This site on the host attachment protein from Halomonas asks a binder to handle several kinds of chemistry at once. A short helical stretch presents small and nonpolar residues, the chain beside it exposes backbone groups, and arginines, a lysine and an aspartate lie around them. A partner has to cover the nonpolar surface without stranding the polar groups.

Target sequence: MKRYIIAADAARARIFTQEKNGDVQEIDSLVHTESREHPGDLRTGGSGGVDDSAGQGIRQSDKSVTTMQNESLVFAKEVAEYMRKARTQNQTDSFIVFSAPKFLGDLREKLDSVTRGMIVKTVDKDVSKDSEQQIAEKLRNI

Starting design, a 67-residue minibinder: SPYEYREFARRFPELLRSIRGMSVQVQKDNFYLFLFELRERLGESEAASSFAEYLLERFFEYLEEQQ

The predicted pose of the binder on its target:
Amino acid sequence: MKRYIIAADAARARIFTQEKNGDVQEIDSLVHTESREHPGDLRTGGSGGVDDSAGQGIRQSDKSVTTMQNESLVFAKEVAEYMRKARTQNQTDSFIVFSAPKFLGDLREKLDSVTRGMIVKTVDKDVSKDSEQQIAEKLRNI
Amino acid sequence: SPYEYREFARRFPELLRSIRGMSVQVQKDNFYLFLFELRERLGESEAASSFAEYLLERFFEYLEEQQ
């Protein structure tokens, strides 16, 4: 029985296989590289751009929240499509997902019911910087 | 609730009997939908996850015995 491990947040997903002996191997990654503010945006903002104005701060904050929400939902759909393809191509028999509740909710919303049923465990731990060995150790303790 | 765990434990062998003889893919899809319902009703607790893992292992043992 093959198992995929999905370690994901709104910016990145790391995909691992786990062998029967418990060994873990990273086999893929997805990166959501959206919207960095364009460095060359130097329009005539020189009229007020030399100092941090309250108006500029307000607009930046509103735009950042909307961009974060859109990026999370877009990336959740990308991860869900990856998982669905792994199912339909018979590449895995189950999933374990490492994700915080917010992104996990976004991910579940984008998944079909059959693929959601393949998720046998969810773990609210940030493993974005973990080695394969560290992930294998965490899997033995769940 | 303990009642729901017993309900799913009783329904699992009934599921296997009902899908026996179907294609492997159809049997898997039916099982994954059963796990989906289980997770919707039992939630994400460690106990629910261990139960889902247990049923997954039993299901794939069942498939191997069909070979």

All structures and outcomes here come from a prediction model, and real binding may differ.

The binder's second helix lies along target residues Ser113 to Met118, and its third runs past Lys121, Arg3 and Met1. Each mutant carries one or more swaps in the binder and is compared with the template, the best design up to that point.

## Tyr32, Glu53 and Phe60

Y32S+E53D+F60Q comes out far behind in the prediction, with no reliable pose. In the template, Tyr32 on helix 2 covers the target's Val114, Gly117 and Met118 and hydrogen bonds to the Asp93 backbone. On helix 3, Glu53 pairs with target Arg3, and Phe60 rests on Met1 and Asp93. Losing both rings while shortening the acid plausibly leaves too little to grip with.

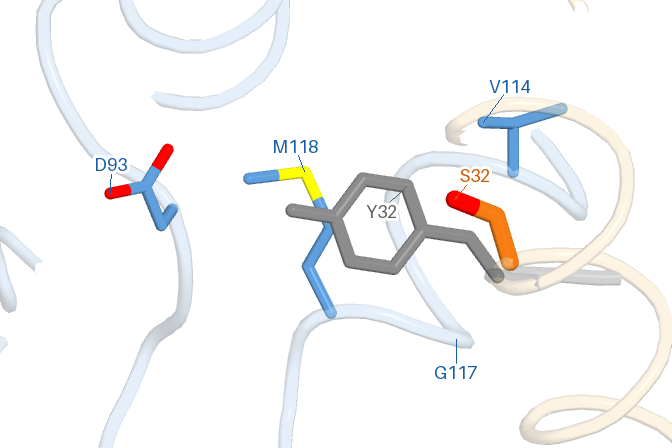
Y32S laid onto the template's pose, with the old side chain gray, the new one orange, and target Asp93, Val114, Gly117 and Met118 blue. Dashes in these pictures mark polar contacts in a single prediction; the text goes by what most predictions agree on, which may be fewer bonds.

## Three charged positions

Predicted binding is much weaker for R39V+E40D+E53W, and the model cannot place it confidently. Helix 2's Arg39 normally hydrogen bonds to the target's Val120 backbone, while Glu40 and Glu53 form salt bridges with Arg116 and Arg3. Valine and tryptophan cannot reproduce those links, and aspartate may fall short.

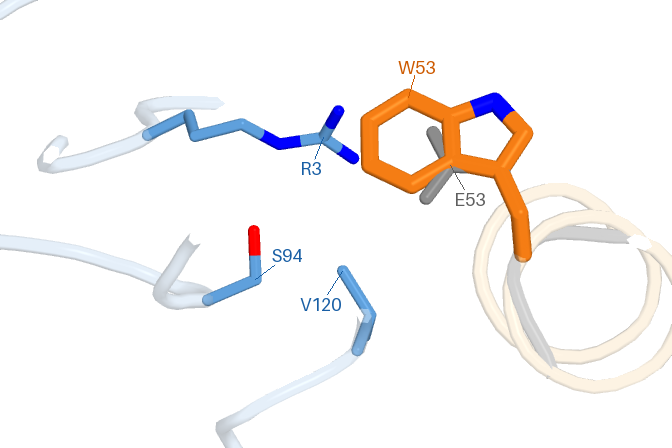
E53W overlaid on the template's pose, near target Arg3, Ser94 and Val120.

## The loop and position 50

E44D+S50N has a positive predicted effect and becomes the template. In the loop between the helices, Asp44 keeps the salt bridge with target Arg108 but drops glutamate's hydrogen bond to Thr122. Asn50 on helix 3 grazes Lys121, where serine had no steady contact. These small changes do not clearly explain the gain.

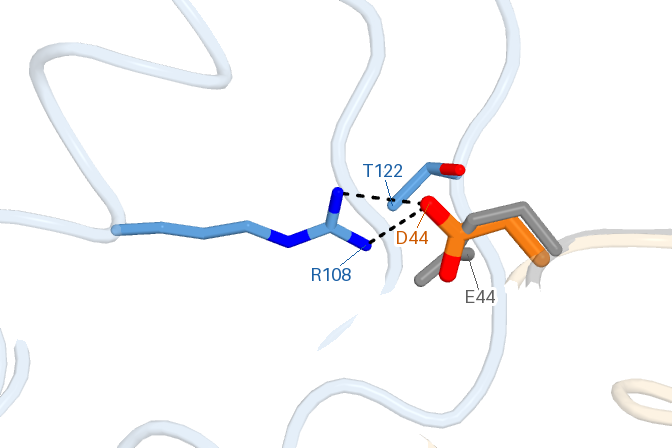
E44D with target Arg108 and Thr122.

## Arginine at 52

A52R falls behind in the prediction. Alanine on helix 3 only brushes target Val120, whereas arginine reaches its backbone with a hydrogen bond. The binder's Arg39 loses its own bond to that backbone, suggesting that the two arginines compete.

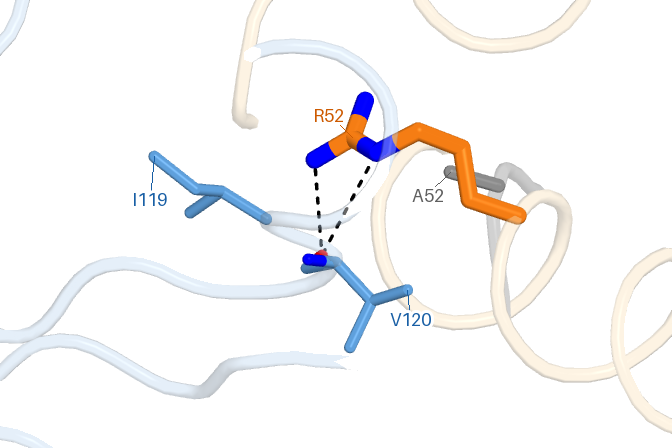
A52R beside target Ile119 and Val120.

## Glutamine at 39

With R39Q, predicted binding is stronger, and the swap is kept. Arg39 was bonding to the backbone of target Ile119 and Val120, but sat close to the equally positive Arg108. Glutamine retains the Ile119 bond without the charge. Relief from repulsion probably outweighs the lost Val120 bond and the lost contact between binder Asp29 and Val114.

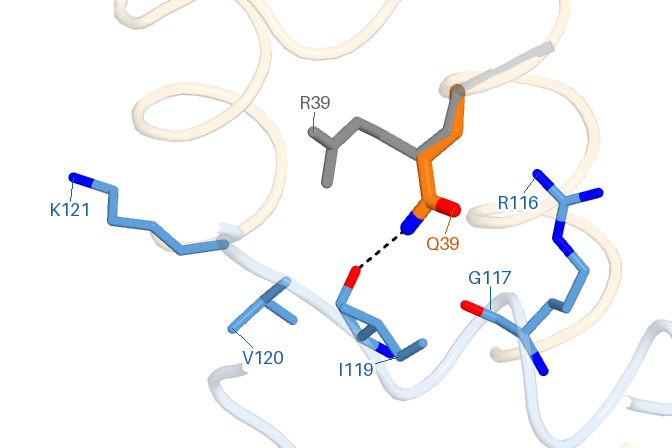
R39Q among target Arg116, Gly117, Ile119, Val120 and Lys121.

## Isoleucine at 50

N50I leaves the prediction essentially unchanged, so the template stays. By now Asn50 hydrogen bonds to target Lys121, while isoleucine makes no lasting contact. That bond seems dispensable, as exposed ones often are when water can take their place.

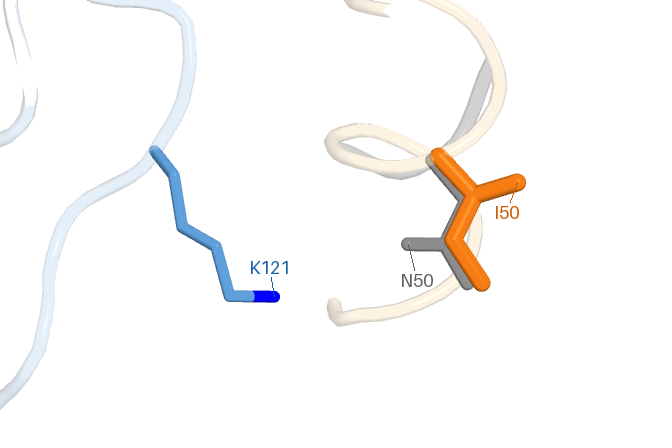
N50I near target Lys121.

## Positions 36 and 53

The predicted effect of F36I+E53P is strongly negative. On helix 2, Phe36 lies against target Ser113 and Arg116, and isoleucine shifts toward Gly117. Proline gives up the Arg3 salt bridge and may distort helix 3. Binder Ser49 gains hydrogen bonds to Lys121, but the Asp29–Arg87 and Glu40–Arg116 binder–target salt bridges disappear.

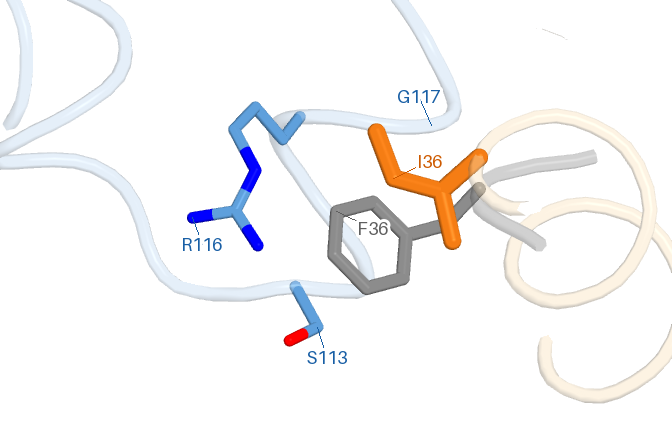
F36I against target Ser113, Arg116 and Gly117.

## Positions 36, 52 and 60

F36N+A52R+F60I comes out ahead in the prediction, and all three swaps carry forward. Asn36 touches target Ser113 and Arg116 as phenylalanine did, and Ile60 keeps Asp93 but leaves Met1. Arg52 rests on Val120 and bonds to its backbone, despite nearby Arg108.

Elsewhere, binder Gln39 trades its Ile119 bond for contact with Arg108, Asp29 regains Val114, and Lys28 loses its salt bridge with Asp93. Arg52 may fit better now that Arg39 is gone, though no single swap can take the credit.

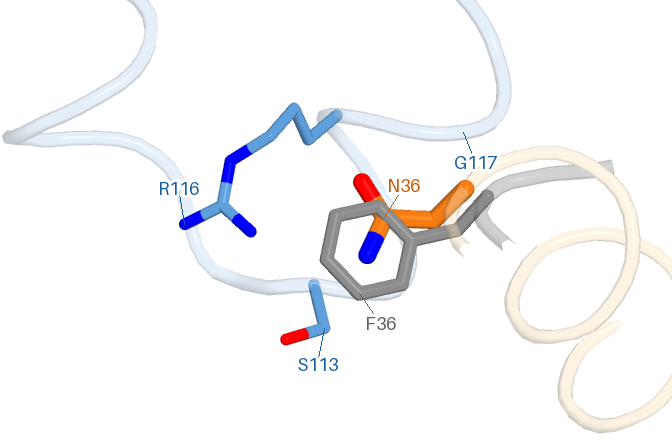
F36N with target Ser113, Arg116 and Gly117.

## Positions 28, 49 and 53

For K28R+S49R+E53A, predicted binding drops sharply. Arg28 on helix 2 bonds to target Asn90, Thr92 and Asp93, and Arg49 on helix 3 touches Lys121 as serine did. Ala53, however, abandons glutamate's salt bridges with Arg3 and now also Lys121, and binder Asp44 parts from Arg108. Removing an acid and adding a base probably suits this positive patch poorly.

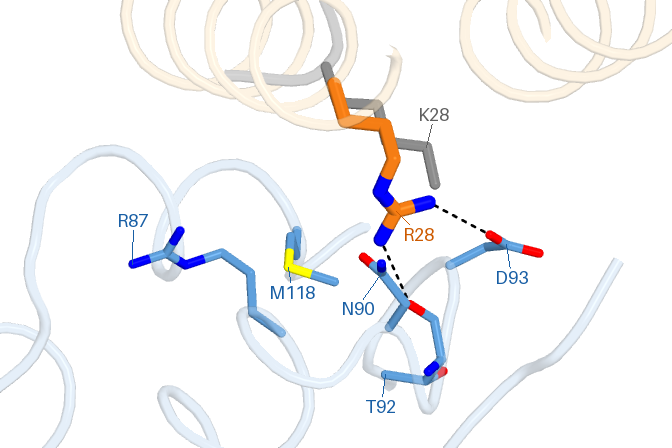
K28R among target Arg87, Asn90, Thr92, Asp93 and Met118.

## Positions 35, 36 and 44

L35K+N36D+D44Y lands far behind in the prediction and yields no dependable pose. Lysine brings charge to where helix 2's Leu35 sat on target Gly117, and aspartate does the same beside Ser113 and Arg116. Tyrosine cannot replace Asp44's salt bridge with Arg108. Any of these could contribute.

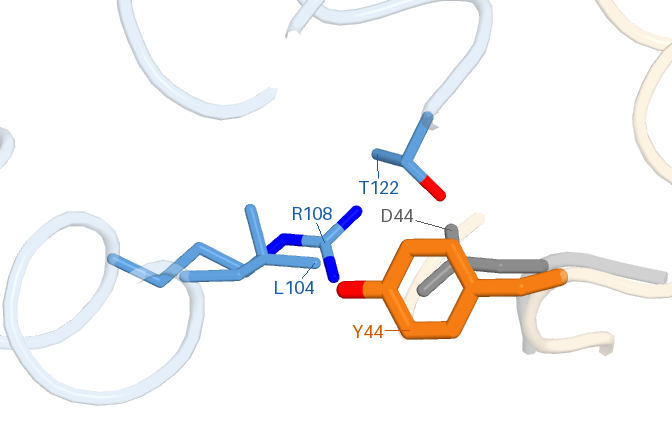
D44Y laid onto the template's pose, near target Leu104, Arg108 and Thr122.

## Glutamate at 36, valine at 52

N36E+R52V has a negative predicted effect. Glu36 forms a salt bridge with target Arg116, but binder Glu40 loses its own, so the pairing merely changes hands. Val52 still touches Val120 but cannot make arginine's backbone bond. The binder's Gln39 and Asp44 also lose contact with Arg108.

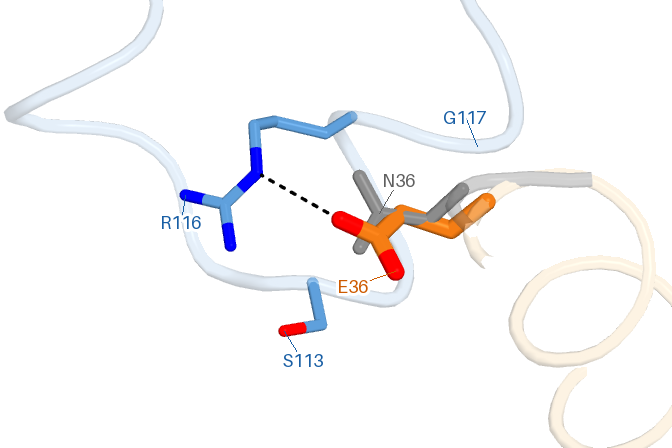
N36E beside target Ser113, Arg116 and Gly117.

## Branched side chains at 32 and 44

Predicted binding is far weaker with Y32I+D44V, and no pose is convincing. Isoleucine lacks tyrosine's flat face for target Val114, Gly117 and Met118, and its hydroxyl for the Asp93 backbone. Valine offers Arg108 no countercharge. Nonpolar character alone seems insufficient at one or both positions.

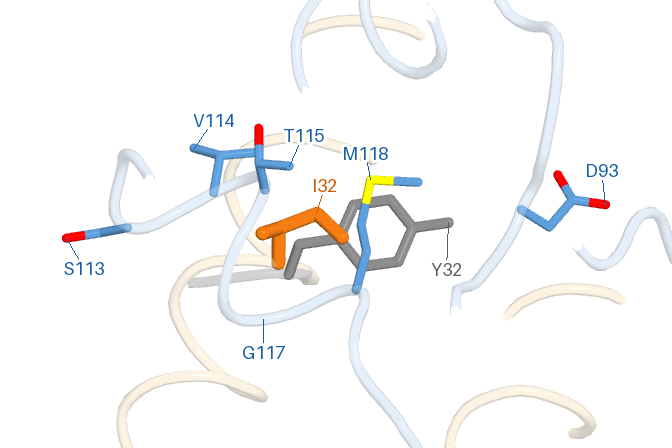
Y32I overlaid on the template's pose, near target Asp93, Val114, Gly117 and Met118.

## Arginine at 28

K28R alone makes no real difference to the prediction and is not kept. Lysine only skims target Asn90, while arginine bonds to the Thr92 backbone and pairs with Asp93. Extra polar contacts here evidently add little. This also points to S49R, E53A or their combination as the trouble in the earlier triple mutant.

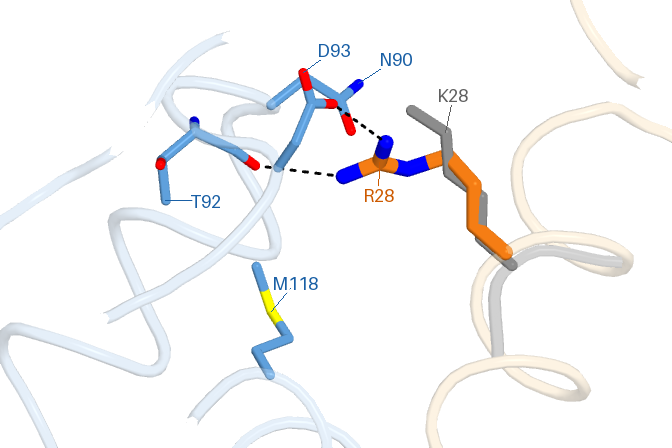
K28R with target Asn90, Thr92, Asp93 and Met118.

## Two acidic positions

D29T+E53R has a large negative predicted effect. Threonine on helix 2 loses Asp29's salt bridge with target Arg87 and hardly reaches Val114. Arg53 puts a positive charge where glutamate paired with Arg3 and Lys121. The binder shifts position, consistent with losing anchors on both helices.

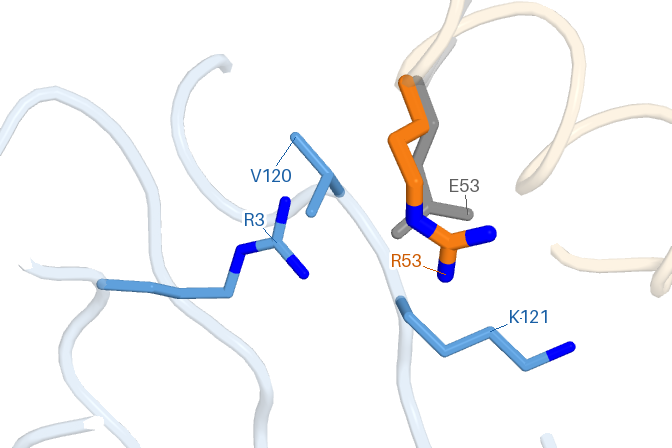
E53R near target Arg3, Val120 and Lys121.

## Arginine at 35

L35R finishes far behind in the prediction. Leucine lay against target Gly117, whereas arginine hydrogen bonds to the Gly117 and Ile119 backbones and touches Val120. Binder Lys28 regains Asp93, but Ser49 loses Lys121 and Glu53 loses its contact with Val120. The long, charged side chain may be disturbing how helix 3 sits.

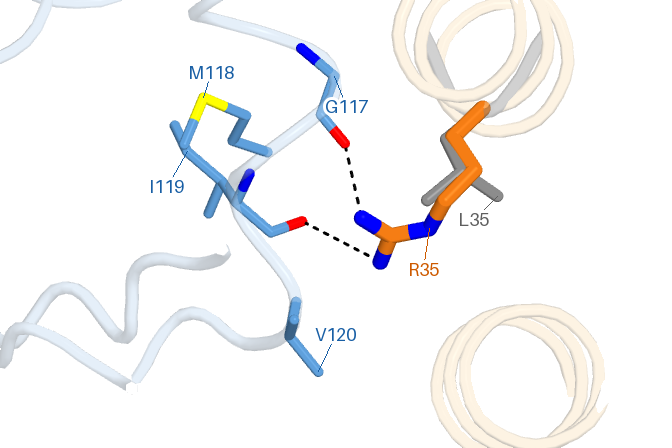
L35R among target Gly117, Met118, Ile119 and Val120.

## Polar side chains at 32 and 36

Y32Q+N36D gives much weaker predicted binding, without a trustworthy pose. Glutamine can hydrogen bond, but cannot match the ring's coverage of target Val114, Gly117 and Met118. Asp36 adds charge near Ser113 and Arg116. Both mutants containing it lose their pose, so the tyrosine swap cannot be singled out.

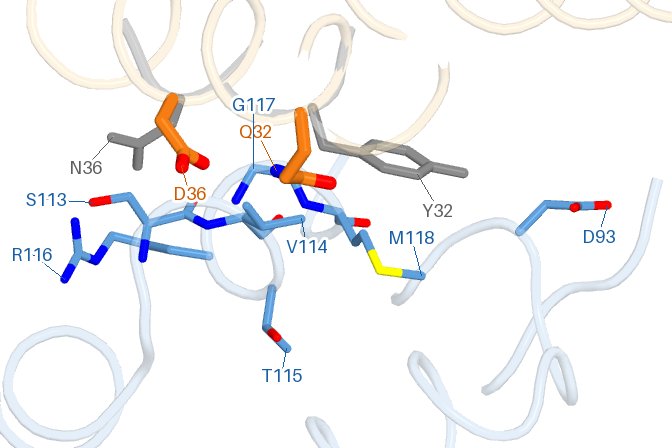
Y32Q+N36D laid onto the template's pose, near target Asp93, Ser113, Val114, Arg116, Gly117 and Met118.

## Isoleucine at 35, glutamate at 39

The predicted effect of L35I+Q39E is negative. Ile35 still meets target Gly117, and Glu39 turns glutamine's contact with Arg108 into a salt bridge. Binder Asp44 gains a bond to Thr122, while Ser49 loses Lys121. The contacts look reasonable and leave the setback largely unexplained.

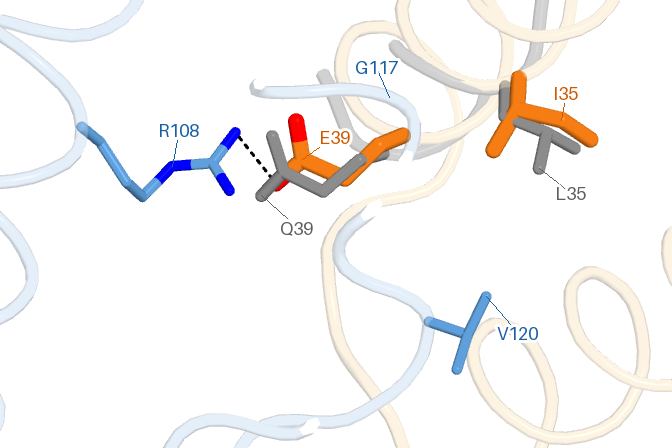
L35I+Q39E with target Arg108, Gly117 and Val120.

## What this target wants

The best design is F36N+R39Q+E44D+S50N+A52R+F60I, which has a confidently modelled interface and much stronger predicted binding than the start.

Final sequence: SPYEYREFARRFPELLRSIRGMSVQVQKDNFYLFLNELQERLGDSEAASNFREYLLERFIEYLEEQQ

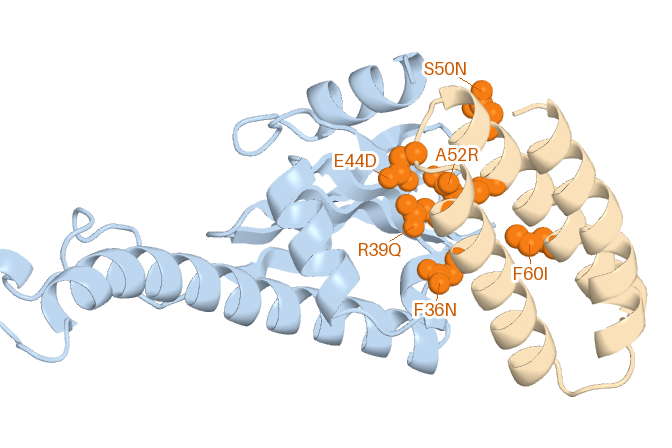
The final complex, with the target pale blue, the binder pale orange and side chains that differ from the start as orange spheres.

The predictions favor a nonpolar center on helix 2, with Tyr32, Leu33 and Leu35 covering target Ser113, Val114, Gly117 and Met118. Every mutant replacing Tyr32 loses its pose, although each carries other swaps too.

Around that center, they favor acids facing the target's bases: Asp29 for Arg87, Glu40 for Arg116, Asp44 for Arg108, and Glu53 for Arg3 and Lys121. Every mutant lacking Glu53 falls far behind, again always with accompanying swaps. The best design has neutral amides at binder positions 36 and 39, and accommodates Arg52 against Val120 with glutamine at 39. Positions 28 and 50 tolerate the single swaps tried.

The predictions discourage arginine at 35 or 39, and adding acids at 36 or 39 brings no gain in the combinations tested. A new hydrogen bond or salt bridge is no guarantee of stronger predicted binding, especially when it displaces a contact the binder already has.